# Shaping a minibinder against a phage tail completion protein

Our target is the tail completion protein from unclassified Caudoviricetes, or possibly one domain of it.

Target sequence: MTEDQVHTALIDWLEPLLGITVIKADQSGTRPALPYGMTKLANSGPVYKNVDNIRYRDQGAAPLPMKAMPRVEYEYLYMFYIYGTAGVDLMKRLQMAKELPETQEPLYPDVTLVEMGRINDVPELIGQRWEPRVQTNLTVRTFTDEEFDAYVIKEQSVVYTPERV

Starting binder: SPSFSERLDQAIAEALQDLLRNAKKYPTVEEQRKYLDDNVNEKLDALEAFIRNEGKELSEEEFKKLVAEVKNLVKGVIEGWLRMVAR

Predicted structure:
């Protein structure tokens, strides 16, 4: 999945769960009616402790015709804001939903909410007026499977373009 | 043009991205924790300076409260990330 697909899947999950509109940060356009949510990507990348997840197939006789199939878990960190006075209660609803595996079913396929931070009070300053806004961090994970030719290991130092079988 | 809060949100996201991207360069959780412990305060100080310089209309009380909440936000993300990678 691309980051945009992951981000959209998260929003599509949050909207019905919380009953609010959720927008991506840095979009032009009119603000939705309160309450509304906003997601902002803060970090992404592979999960490095996946080294032992490399799979090999066809480890037959010599020469060894192998495919190296690293399973790479990717994580995405989103800052999630809720605007309006109902924000804390909506964040509590999200906390409870995270504790129930069944509520994550609409994140299928292959997106998992793995961590939710605490609820932070970060009001928005508009002119000289503070508007209610709360924030948490949401970490989601997904999997990417890639295949590489592994014949180079013993006989020659050759790296092939990845191919799908 | 982006509001103060939008610029602050972006600065927070950039600080987190830099910290976590660099921590991930280390192979062990212990090394990642040490990197984050050694570098978070520099990022927190930069965020405090940003709020001071860009939030000129904040009262001293509002400034202190916002700085405290932003520091709690950043530390909370790092704490949660370390719990997650230790599993």
């Amino acid at each position: 999945m691309t980051e945009d697909q992951v981000h959209t899947a998260l929003i599509d999950w949050l909207e019905p769960l919380l009953g609010i509109t959720v927008i991506k940060a840095d979009q032009s356009g009119t603000r939705p009616a309160l309450p509304y949510g906003m997601t902002k990507l803060a970090n992404s990348g592979p999960v490095y402790k996946n080294v032992d997840n490399i799979r090999y197939r066809d480890q037959g006789a010599a020469p060894l015709p192998m495919k190296a199939m690293p399973r790479v878990e990717y994580e995405y960190l989103y800052m999630f804001y809720i605007y309006g006075t109902a924000g804390v209660d909506l964040m509590k609803r999200l906390q409870m939903a995270k504790e129930l595996p069944e509520t994550q079913e609409p994140l299928y396929p292959d997106v998992t909410l793995v961590e939710m931070g605490r609820i932070n009070d970060v009001p928005e300053l508009i002119g000289q007026r503070w508007e209610p806004r709360v924030q948490t961090n949401l970490t989601v994970r997904t999997f990417t499977d890639e295949e590489f030719d592994a014949y180079v290991i013993k006989e020659q130092s050759v790296v092939y373009t990845p191919e799908r079988v | 043009s982006p509001s103060f809060s939008e610029r602050l949100d972006q600065a927070i996201a950039e600080a987190l991205q830099d910290l976590l991207r660099n921590a991930k360069k280390y192979p062990t959780v212990e090394e990642q924790r040490k990197y984050l412990d050694d570098n978070v305060n520099e990022k927190l100080d930069a965020l405090e300076a940003f709020i001071r310089n860009e939030g000129k209309e904040l009262s001293e009380e509002e400034f202190k409260k916002l700085v405290a909440e932003v520091k709690n936000l950043v530390k909370g993300v790092i704490e949660g990330w370390l719990r997650m990678v230790a599993r």

Every structure and every change in binding here is computed by a model, and none is measured.

## The edges of the interface

We begin with two binder replacements, R21Y and R87G. Arg21, on helix 1, only grazes target Asn43, while the terminal Arg87 hydrogen-bonds through its backbone to target Lys49 and forms a salt bridge with target Glu115. The pair is predicted to weaken binding. Tyr21 still grazes Asn43, and Gly87 has no lasting contact. Either the new ring or the lost terminal contacts could be responsible.

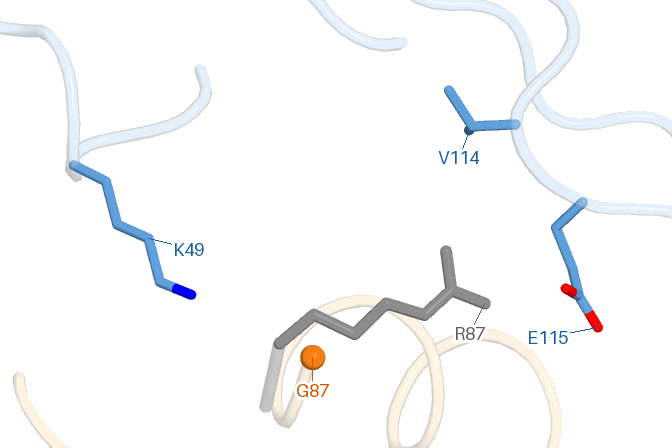
R87G near target Lys49, Val114 and Glu115, with the old side chain gray, the new orange and the target blue. Here and below, any dashes link polar atoms that lie close in one sampled model; the text follows the consensus of the predictions, so the two can differ.

Back on the starting baseline, we try K25R with E69D. Lys25 has no stable partner on the target; Glu69, on helix 3, rests against target Asp121 and hydrogen-bonds to its backbone. The result is computed to be strongly unfavorable. The binder can no longer be placed reliably. Perhaps the shorter acid sits badly beside Asp121, though neither replacement is tested alone.

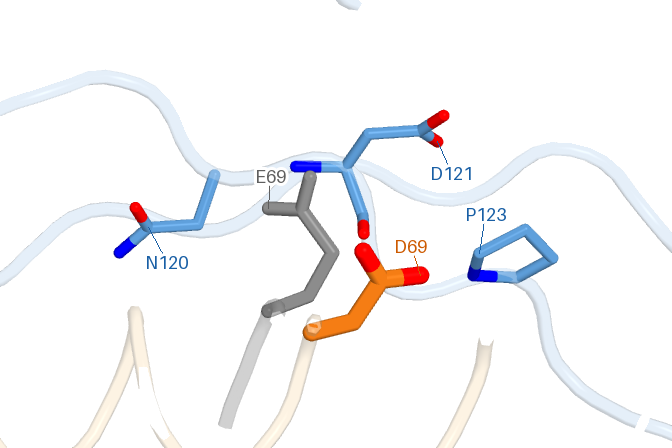
E69D beside target Asn120, Asp121 and Pro123.

Next comes S5N. Early in helix 1, Ser5 lies against target Glu124 and hydrogen-bonds to the backbone of target Leu125. This replacement is predicted to be very harmful. No dependable binding arrangement emerges, so a small hydroxyl may fit here where a longer amide cannot.

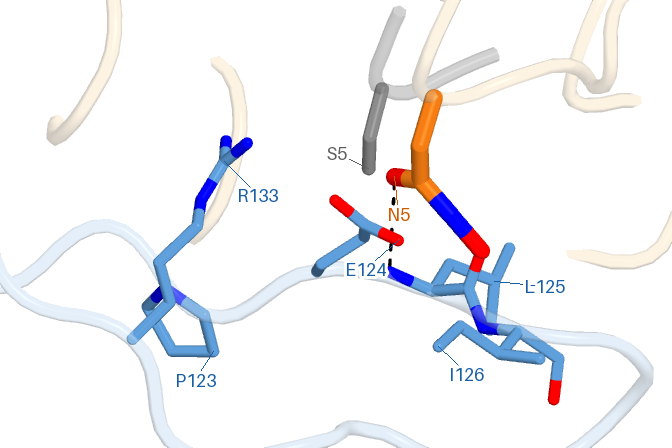
S5N with target Glu124, Leu125 and Arg133.

## The middle of the binding face

G80R puts arginine on helix 3, where Gly80 just brushes target Glu115. The design is far inferior by the score, and its position on the target becomes uncertain. You might expect a salt bridge, but there may simply be too little room for arginine.

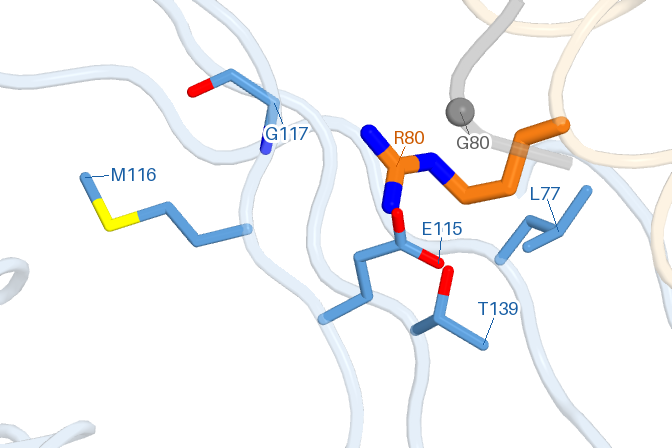
G80R among target Leu77, Glu115, Gly117 and Thr139.

Now consider I12V on helix 1, where Ile12 presses against target Met79. Binding is predicted to weaken. Val12 hardly reaches Met79, and binder Phe4, Lys24 and Val77 lose interactions with target Leu125, Glu75 and Leu77, respectively. Removing a single carbon apparently loosens the fit well beyond this hydrophobic spot.

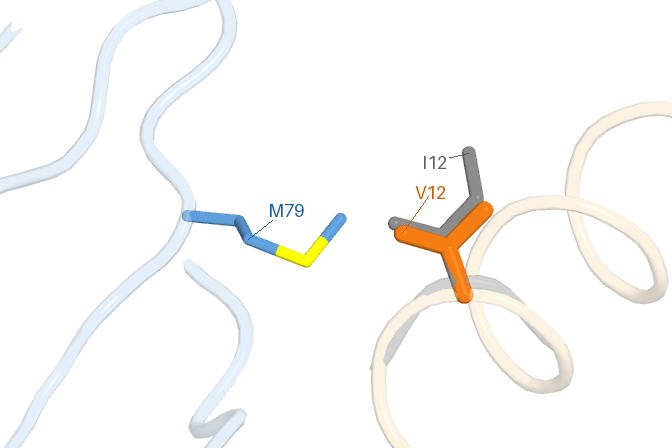
I12V opposite target Met79.

What about I12L, which rearranges the side chain touching target Met79 without changing its size? It is computed to be highly unfavorable, and the model cannot settle on a complex. Together with valine, this suggests that both the reach and the branching of isoleucine matter.

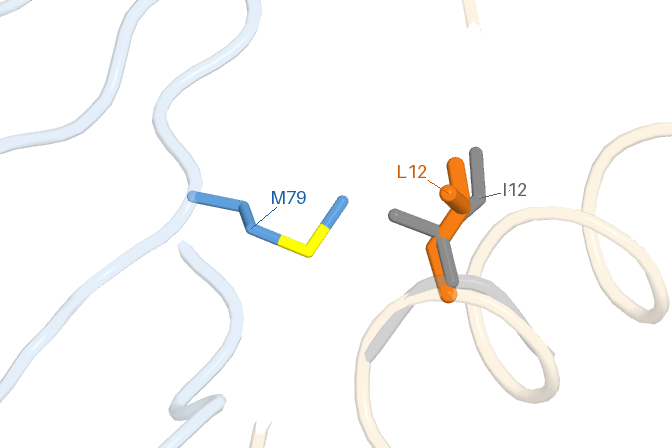
I12L opposite target Met79.

On helix 3 we try G76D, replacing a glycine with no consistent target contact. This is predicted to strengthen binding. Asp76 nestles against target Gly117 and Arg118, hydrogen-bonding to the Arg118 backbone and to target Asn137. Binder Lys24 also gains a hydrogen bond to the backbone of target Pro46. A short polar side chain probably engages partners that glycine leaves unused. This becomes our baseline.

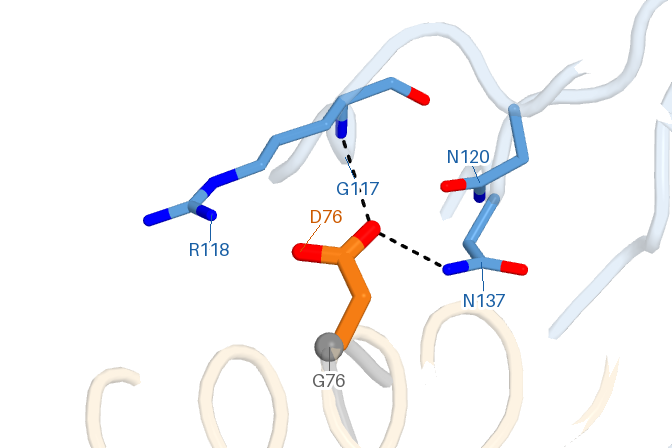
G76D with target Gly117, Arg118, Asn120 and Asn137.

## Along helix 1 and its neighbors

S5P returns us to the serine that meets target Glu124 and the Leu125 backbone. The replacement is predicted to weaken binding greatly, leaving no trustworthy placement. Proline has no hydroxyl and constrains the backbone, either of which could spoil this close approach.

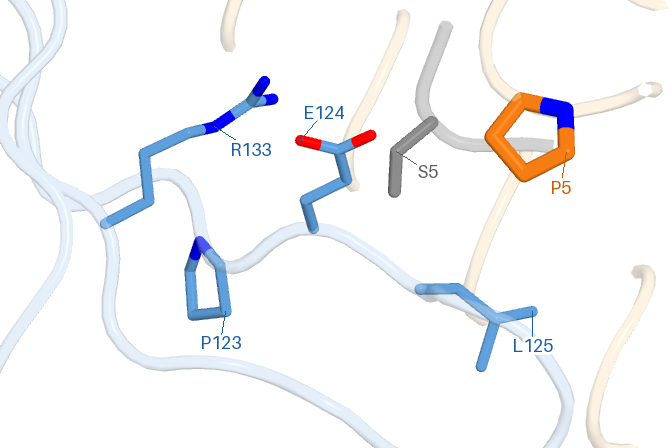
S5P with target Pro123, Glu124, Leu125 and Arg133.

In Q10M we replace a glutamine that leans on target Lys40 and hydrogen-bonds to it. This design is much inferior by the score. Its binding geometry is unresolved, but methionine is a poor hydrogen-bond partner, which plausibly matters beside a charged lysine.

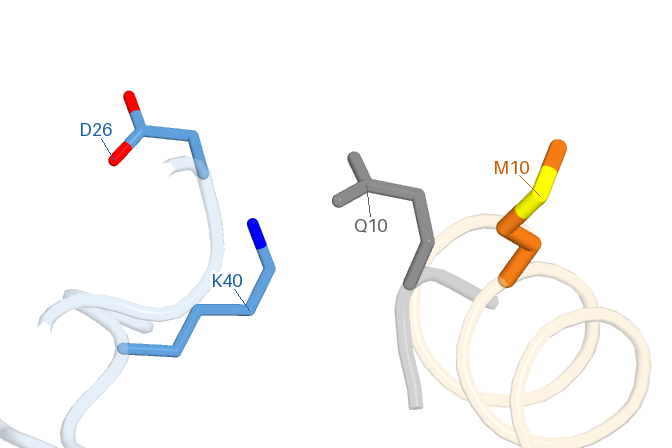
Q10M near target Asp26 and Lys40.

The next trial combines L20E and E69M. Leu20 touches target Asn43, while Glu69 lies against target Asp121, now with their negative charges close together. The combination is computed to be very unfavorable. Glu20 keeps the Asn43 contact, and Met69 spreads across target Asp121, Val122 and Pro123. However, the binder shifts, and despite gains elsewhere its Asp9 loses target Lys40 and Tyr81. That shift may be the cost, though we cannot assign it to either replacement.

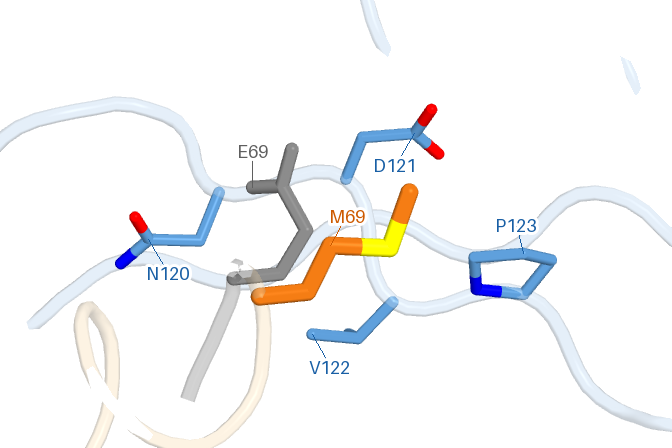
E69M along target Asp121, Val122 and Pro123.

With R21F we change an arginine that skims target Asn43 and Ser44. The effect is predicted to be severely harmful. Phe21 scarcely meets Asn43, binder Phe4 loses target Leu125, and binder Arg87 approaches the similarly charged target Arg141. The local contacts do not explain so large an effect.

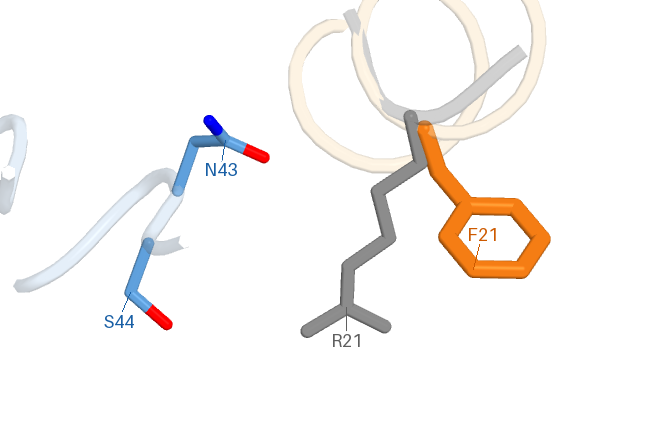
R21F near target Asn43 and Ser44.

At the binder's tail we try R87S; in this baseline, Arg87 only brushes target Lys49. The replacement is predicted to be harmless, with no clear gain, so we keep arginine. Ser87 brushes the same lysine, and binder Asp76 loses its hydrogen bond to target Asn137. The tail seems to contribute little in this arrangement.

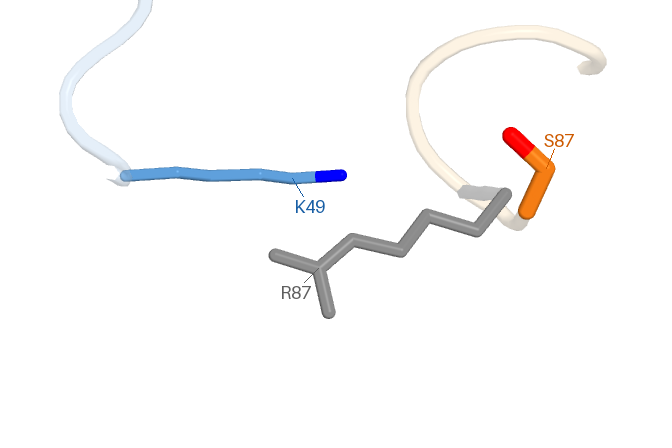
R87S near target Lys49.

R21E reverses the charge of the residue skimming target Asn43 and Ser44. It is about level by the score, and the baseline stands. Glu21 hydrogen-bonds to Asn43, as do binder Gln17 and Lys24, but Lys24 gives up target Pro46 and Tyr48. The gains and losses may cancel.

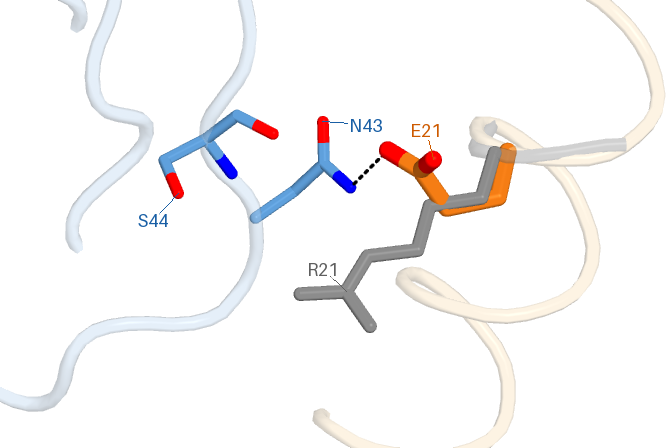
R21E near target Asn43 and Ser44.

Now take D9Q. Binder Asp9 touches target Lys40 and Tyr81, hydrogen-bonds to that tyrosine, and forms a salt bridge with target Arg133. The change is computed to be unfavorable. The binder adopts a different placement, with Gln9 just reaching target Met96. The negative charge probably helps hold helix 1 in register.

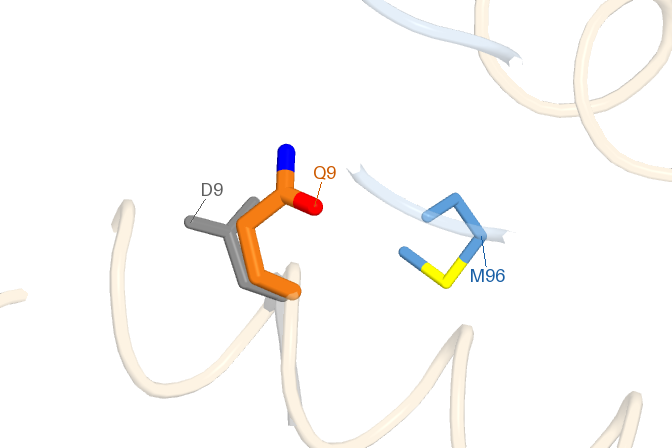
D9Q near target Met96, with the old binder laid onto the new pose.

## Helix 3 and the target's strands

E69S shortens and neutralizes the glutamate lying close to negatively charged target Asp121. This replacement is predicted to be helpful. Ser69 hydrogen-bonds to the Asp121 backbone, and binder Asp76 gains a hydrogen bond to target Asn120, although binder Lys65 loses its salt bridge to Asp121. Serine likely relieves repulsion while supplying a compact polar contact. We carry it forward alongside G76D.

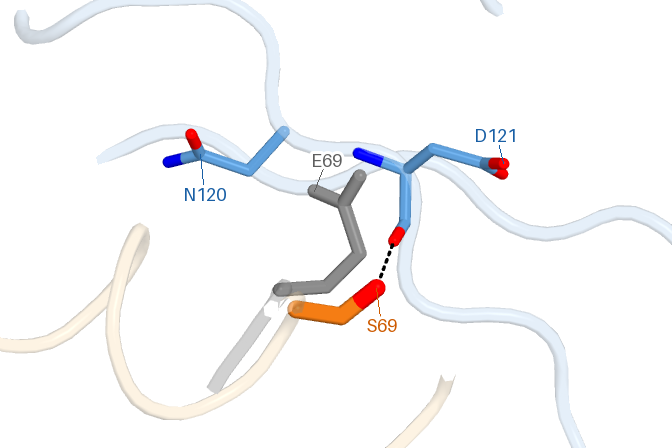
E69S beside target Asn120 and Asp121.

We then pair A13F on helix 1 with W81Y on helix 3. Ala13 sits against target Ala42, and Trp81 now only grazes target Glu75. The design is superior by the score. Binder Phe13 lies on target Lys40, and binder Tyr81 on target Asn43. The binder shifts, bringing its Leu16 onto target Met79 and letting its Gln17 hydrogen-bond to the Ala42 backbone, while its Asp9 leaves target Lys40 and Tyr81. The new packing may outweigh those losses, but we cannot credit either replacement alone. Both enter the baseline.

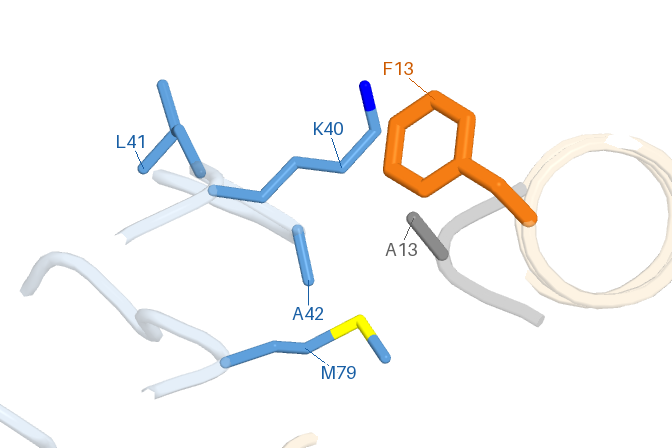
A13F with target Lys40, Leu41, Ala42 and Met79.

Next are N72H and D76S. Asn72 lightly touches target Arg118 and Asn120; Asp76 forms a salt bridge with Arg118, hydrogen-bonds to Asn120, and bonds through its backbone to target Asn137. Predicted binding is essentially unchanged, so neither is kept. His72 hardly meets Asn120, while Ser76 hydrogen-bonds to both target asparagines. This hints that hydrogen bonding matters more than charge at position 76.

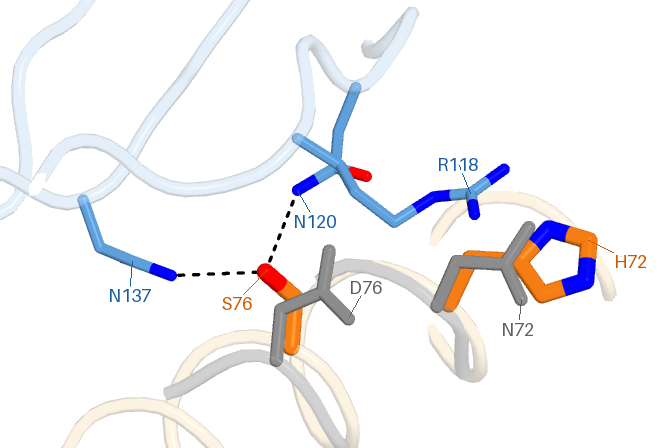
D76S and N72H with target Arg118, Asn120 and Asn137.

Now we combine S5F and M84F. Ser5 still meets target Glu124 and the Leu125 backbone, and Met84 lies among target Ser44, Glu75, Tyr76 and Leu77. The pair is predicted to weaken binding sharply. Phe5 contacts target Glu124, Leu125 and Trp130 without the hydrogen bond, and Phe84 covers target Gly45, Pro46, Val47 and Glu75. Binder Phe4 and Arg87 lose their packing against Leu125 and Glu75, respectively. The rings may displace their neighbors, though their separate effects are unknown.

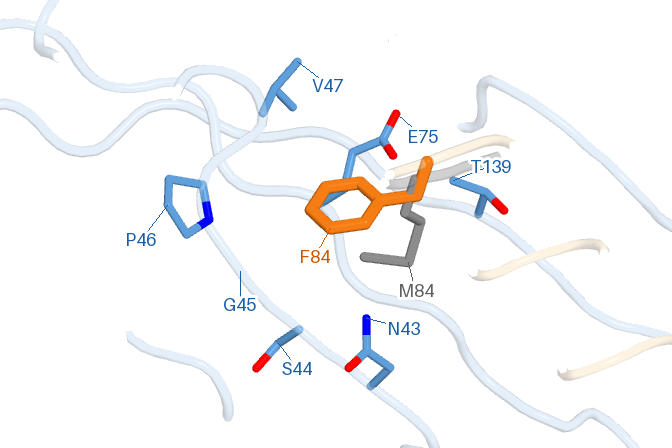
M84F among target Ser44, Gly45, Pro46, Val47 and Glu75.

## The interface as a whole

The best design carries A13F, E69S, G76D and W81Y. It is far superior to the start by the score, and its interface is predicted with confidence.

Final binder: SPSFSERLDQAIFEALQDLLRNAKKYPTVEEQRKYLDDNVNEKLDALEAFIRNEGKELSEEEFKKLVASVKNLVKDVIEGYLRMVAR

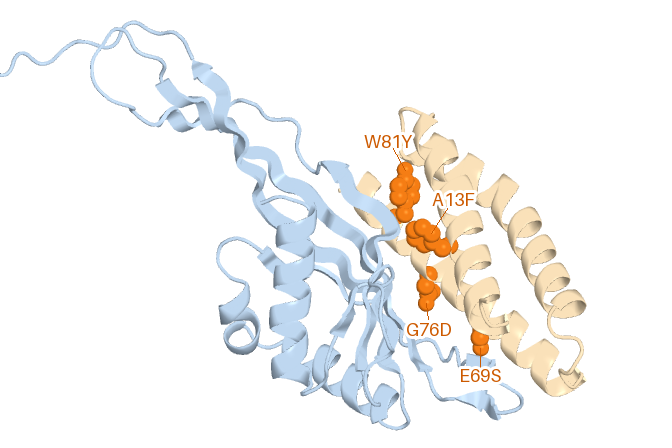
The final complex, with the target pale blue, the binder pale orange and the changed side chains as orange spheres.

So what does this target want? On binder helix 1, the predictions favor a small hydroxyl at position 5 for the target's Leu125 backbone, an acid at 9 for target Arg133, and glutamine at 10 over methionine. They prefer isoleucine at 12 to either valine or leucine. Phe13 and Tyr81 on the binder are favored as a pair.

On helix 3, they favor short polar side chains: serine at 69 beside target Asp121, and aspartate, or perhaps serine, at 76 near target Asn120 and Asn137. In the modelled complex, binder Leu16, Leu73 and Val77 cover target Met79, and binder Arg83 pairs with target Glu115, though no trial tests these positions.

The predictions argue against bulk at binder positions 5 and 80, proline at 5, aromatic rings at 21, and a negative charge at 69.